The target was a bacterial tRNA-specific adenosine deaminase, and the starting design was a 65-residue minibinder. All structures and outcomes described here were computed predictions, not laboratory measurements.

Target sequence: MTEALRQARRAYAAAEVPVGAVVVRDGRVIGRAFNQVELLKDATAHAEMLALTQAQAAVGDWRLNDCTLYVTKEPCPMCAGAIVHARVGRVVFGANDPRAGAAGGVLNLLQFPTLNHRCQITAGVRQADCAGLLRQFFAEQRTRPRRADATCP

Starting design: GLTPAERRLLEILDRAFDRIVDRFRLADADDPNDPSFDPDNPNRIYYVKLDAAYDQLFDLMIRRR

The binder laid two helices against an arginine-rich face of the target. On helix 1, D14 paired with target R10, D18 and D22 paired with target R32, and F17 rested against target R6. On helix 2, D51 and D55 formed salt bridges to target R9 and R126, while F58 and I62 met target Y12. The connecting loop hydrogen-bonded to the backbone of target G27 and reached target T2, Y70 and R90.

Each candidate was made from the parent sequence, meaning the best design up to that point.

## Candidate 1: A27M

The binder carrying A27M fell far short of the parent sequence in predicted binding. Loop residue A27 had nestled against target V24, G27 and R28, with a backbone hydrogen bond to target G27. Methionine gave no reliable pose, perhaps because it was too long for this close approach.

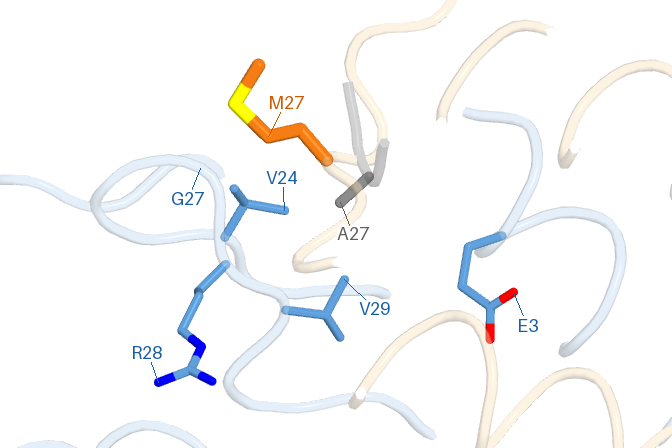
A27M near target V24, G27 and R28, with the old side chain gray, the new one orange and target residues blue. Throughout, dashed lines are the polar contacts of just the one model drawn; the text follows the consensus of the predictions, so the two can differ.

## Candidate 2: A27G

With A27G, the binder was predicted to bind more readily, and it became the parent sequence. Glycine gave up alanine's packing but kept the backbone hydrogen bond to target G27. Nearby, binder L26 lost its own bond to that residue, while binder D28 gained contact with target M1. The extra backbone freedom may have let the loop settle more favorably.

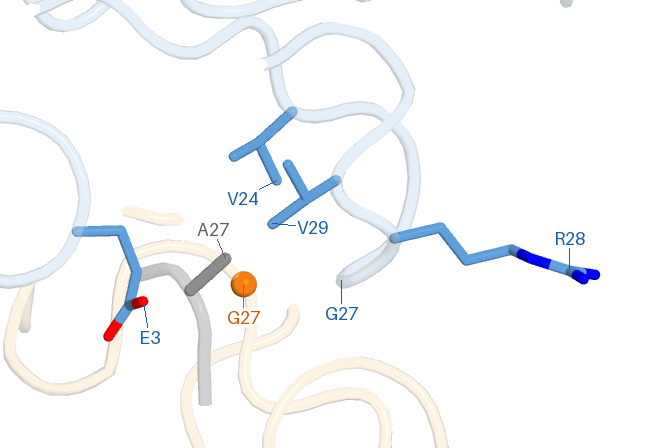
A27G beside target V24, G27 and R28.

## Candidate 3: D18Y+D55E

Carrying D18Y+D55E, the binder was predicted to bind better than the parent sequence, and both mutations were kept. On helix 1, D18 had formed salt bridges to target R10 and R32 but sat near the like charge of target E3. Tyrosine instead lay against target V29 and R32 and hydrogen-bonded to the V29 backbone.

On helix 2, the longer E55 kept the salt bridge to target R9, added one to target R126 and was no longer close to target D129. Both mutations plausibly eased repulsion, but neither was tested alone.

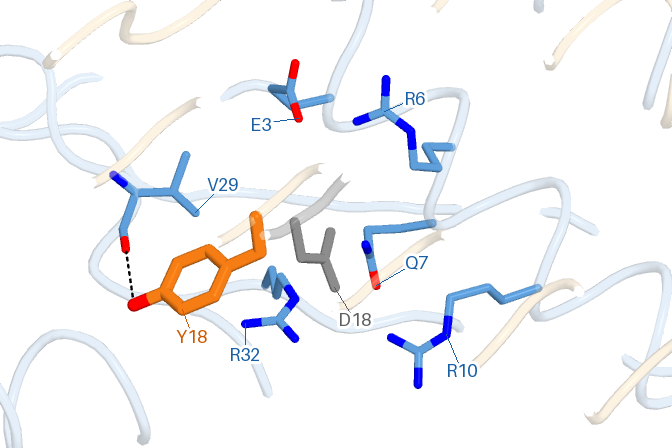
D18Y among target E3, R10, V29 and R32.

## Candidate 4: D28V

Benchmarked against the parent sequence, D28V ranked far lower for predicted binding. Loop residue D28 had hydrogen-bonded to the backbone of target M1, T2 and E3, much as aspartate often caps the start of a helix. Valine's side chain cannot accept such bonds, which may be part of why the variant could not be placed with confidence.

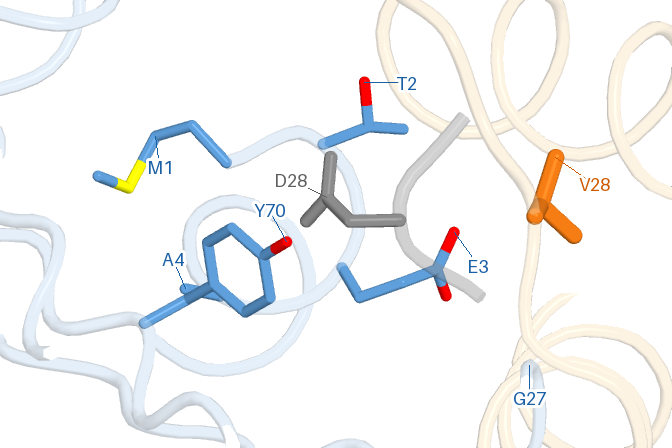
D28V overlaid on the parent pose, near target M1, T2, E3 and Y70.

## Candidate 5: Y54F

Y54F sharply impaired predicted binding. On helix 2, Y54 had leaned against target R6, and the phenylalanine variant had no dependable pose. Only a hydroxyl was removed, and it had made no hydrogen bond to the target, so the contacts did not explain the loss.

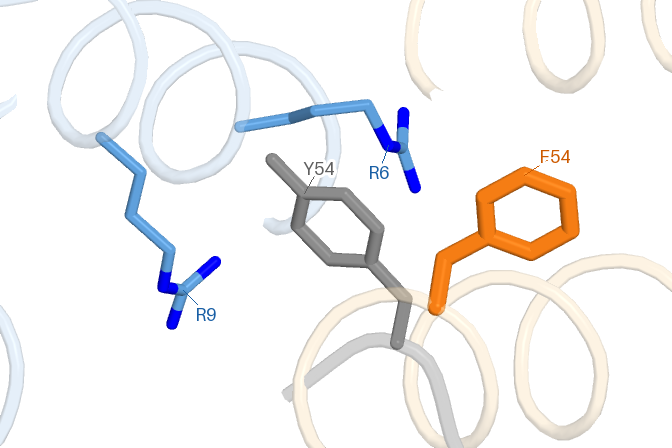
Y54F overlaid on the parent pose, near target R6 and R9.

## Candidate 6: G27S

Once G27S was introduced, the design became a much weaker binder in the predictions. The loop glycine had bonded to target G27 through its backbone, whereas serine left the placement uncertain. With alanine, methionine and serine all behind glycine, this position probably needed minimal bulk or a backbone shape that glycine adopts most easily.

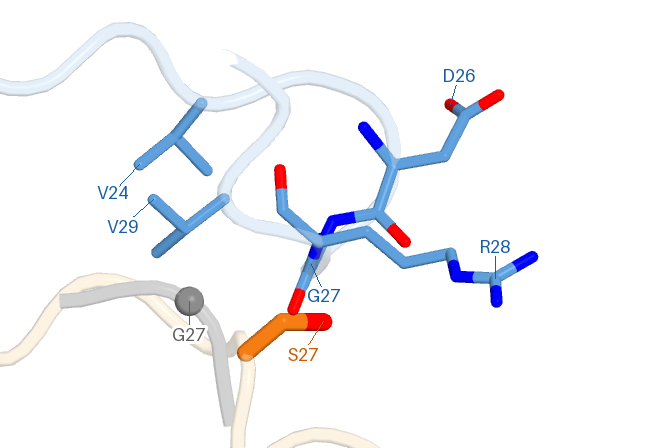
G27S overlaid on the parent pose, near target V24, G27 and R28.

## Candidate 7: D34H

The D34H variant outperformed the parent sequence in predicted binding and replaced it. Loop residue D34 had hydrogen-bonded to target Y70, while histidine only grazed target Y70 and R90. Elsewhere, binder V21, D28 and Y47 gained packing against target E3, V24 and T2, respectively, and D28 lost its bonds to target M1 and T2. The benefit may therefore have come from a shift in the surrounding interface.

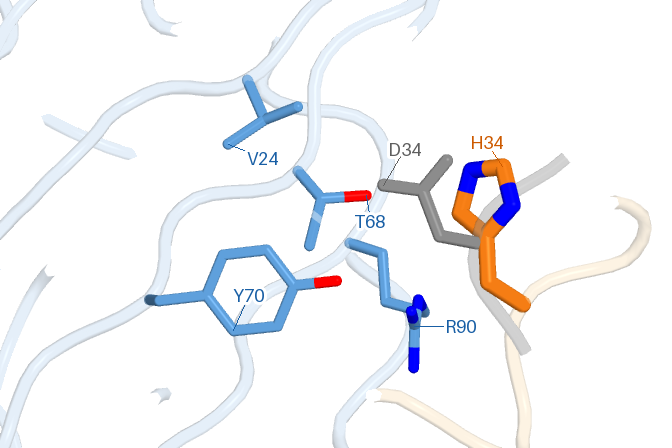
D34H beside target T68, Y70 and R90.

## Candidate 8: F58D

With F58D, the binder was expected to bind far less readily. On helix 2, F58 had covered target R9, Y12 and L133, and aspartate yielded no credible pose. Despite the arginine, this patch appeared to need a large nonpolar surface more than another negative charge.

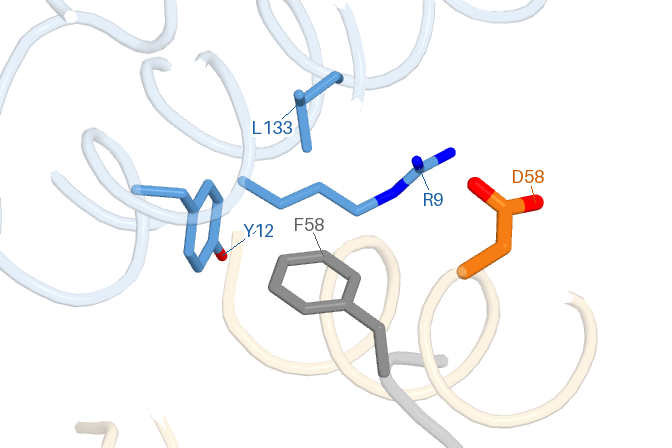
F58D overlaid on the parent pose, near target R9, Y12 and L133.

## Candidate 9: D31Y+I62Y

Carrying D31Y+I62Y, the binder was modelled as binding far worse than the parent sequence. Loop residue D31 had made a hydrogen bond to target Y70 and a salt bridge to target R90, while I62 on helix 2 touched target Y12 and Q136. No reliable pose emerged. The lost charge, or the added bulk at either site, could have been responsible.

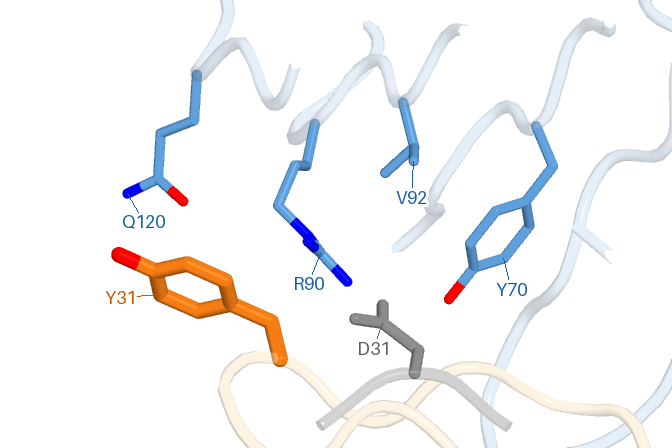
D31Y overlaid on the parent pose, near target Y70, R90 and V92.

## Candidate 10: Y47F+I62V

Against the parent sequence, Y47F+I62V ranked far lower for computed binding. Both mutations trimmed helix 2 side chains. F47 still touched target T2 but lost the hydrogen bond to target E3, and V62 still met target Y12 but no longer reached target Q136. Binder R25 also lost a bond to the backbone of target D26. Any of these losses may have contributed.

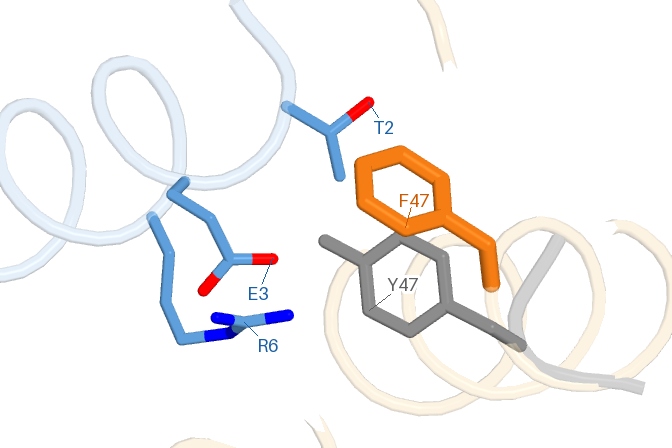
Y47F beside target T2, E3 and R6.

## Candidate 11: F24H

F24H severely reduced predicted binding. F24, at the end of helix 1, had no consistent contact with the target, yet histidine left the pose uncertain. The interface offered no explanation, although phenylalanine may have supported the binder's own fold.

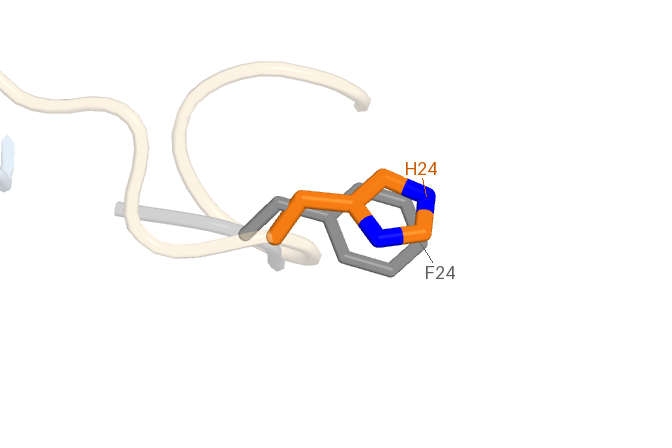
F24H overlaid on the parent pose, with no target residue close enough to draw.

## Candidate 12: R7A+D22Y

Once R7A+D22Y was introduced, predicted binding became much weaker. On helix 1, R7 had rested against target A13 and A14, and D22 had paired with target R28. The variant could not be placed reliably. Lost packing and a lost salt bridge were both plausible causes, and their effects could not be separated.

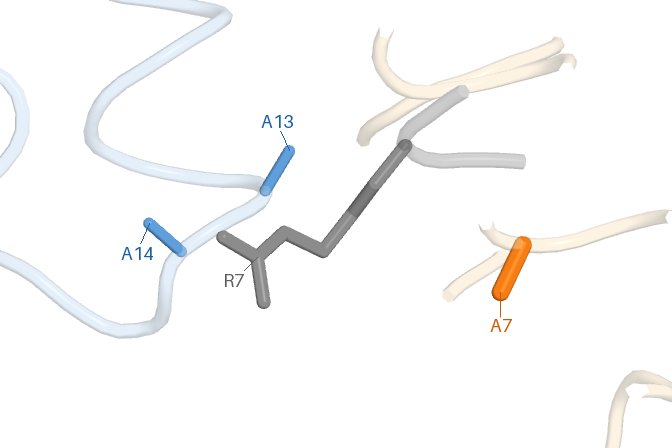
R7A overlaid on the parent pose, near target A13 and A14.

## Candidate 13: D28A

The binder carrying D28A underperformed the parent sequence by a wide margin in predicted binding. In this parent, D28 lay against target V24 and Y70, whereas alanine only brushed them and target G27. Since valine had also fared poorly, the carboxylate itself may have mattered, perhaps by shaping the loop.

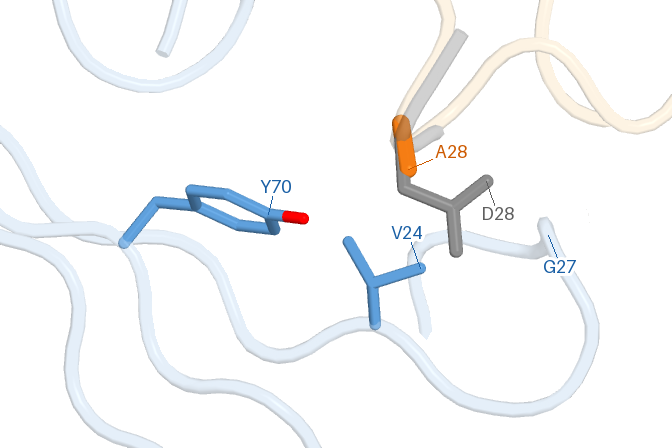
D28A beside target V24, G27 and Y70.

## Candidate 14: E55I

With E55I, the binder was predicted to bind far less readily. E55 had bridged from helix 2 to target R9 and R126, and isoleucine gave no trustworthy pose. This suggested that the arginine pair needed an acidic partner here, though it did not show whether glutamate beat aspartate.

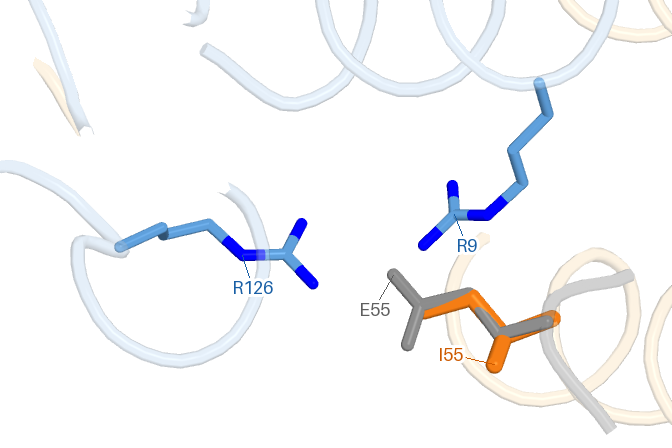
E55I overlaid on the parent pose, near target R9 and R126.

## Candidate 15: E11P

Carrying E11P, the binder was expected to bind far worse than the parent sequence. E11 had formed a salt bridge to target R10, and the proline variant had no well-defined placement. Proline removed the charge and, lacking a backbone amide hydrogen, probably also disturbed helix 1.

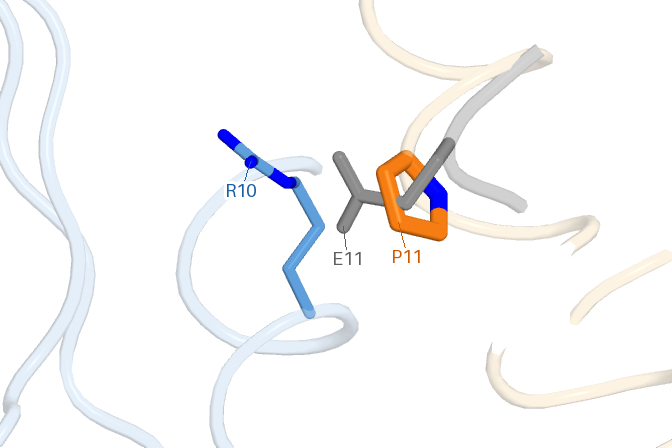
E11P overlaid on the parent pose, near target R10.

## Candidate 16: D14N+D51V

Compared with the parent sequence, D14N+D51V ranked far lower for predicted binding. D14 on helix 1 had paired with target R10 and R32 and hydrogen-bonded to target Q7. D51 on helix 2 had paired with target R6 and R126. No reliable pose remained, plausibly because both helices lost salt bridges, but neither mutation was isolated.

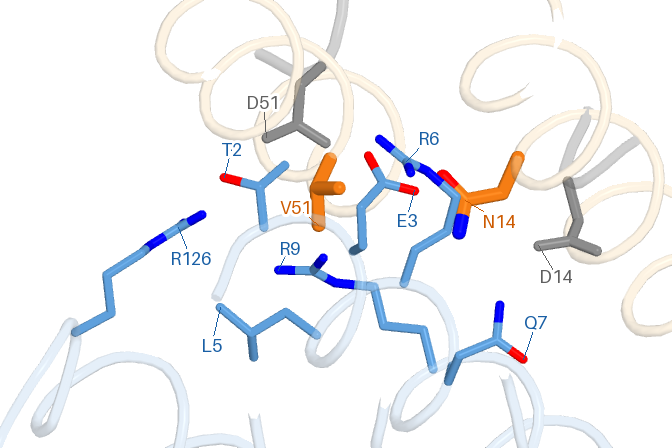
D14N+D51V overlaid on the parent pose, near target T2, R6, Q7 and R126.

## Candidate 17: R19E

R19E improved predicted binding and was kept. Neither residue at this helix 1 position made consistent contact with the target. The only new proximity, binder R65 near target R144, involved like charges, so the contacts did not explain the gain. A more negative binder may simply have suited the arginine-rich surface.

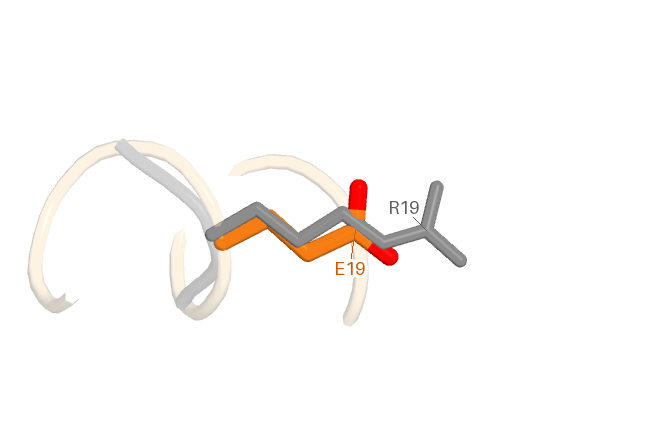
R19E, with no target residue close enough to draw.

## The final design

The best design was candidate 17, which carried D18Y+R19E+A27G+D34H+D55E. It ranked far above the starting design for predicted binding, and its interface was modelled with confidence.

Final sequence: GLTPAERRLLEILDRAFYEIVDRFRLGDADDPNHPSFDPDNPNRIYYVKLDAAYEQLFDLMIRRR

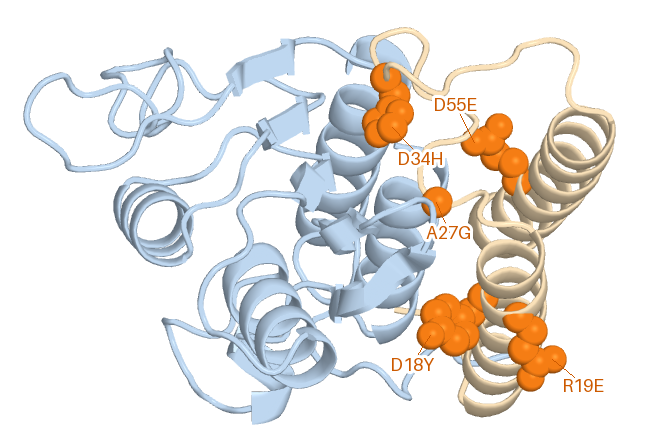
The final complex, with the target pale blue, the binder pale orange and side chains that differ from the start as orange spheres.

## What the predictions favored

The predictions favored acidic binder residues facing the target's arginines. The clearest case was E55 against target R9 and R126. Binder E11, D14, D22, D31 and D51 also formed salt bridges, though they were tested only with proline or in paired mutations. Packing came from a large nonpolar residue at binder position 58 against target Y12 and L133, with I62 alongside and Y18 over target V29 and R32. In the binder's loop, the favored residues were glycine at 27, aspartate at 28 and histidine over aspartate at 34.

The changes to avoid were adding a side chain at binder position 27, neutralizing interface acids, putting an acid at 58 and placing proline in helix 1. The predictions also favored leaving binder F24 and Y54 alone despite their sparse target contacts, and, on the weaker evidence of paired mutations, keeping R7, Y47 and I62.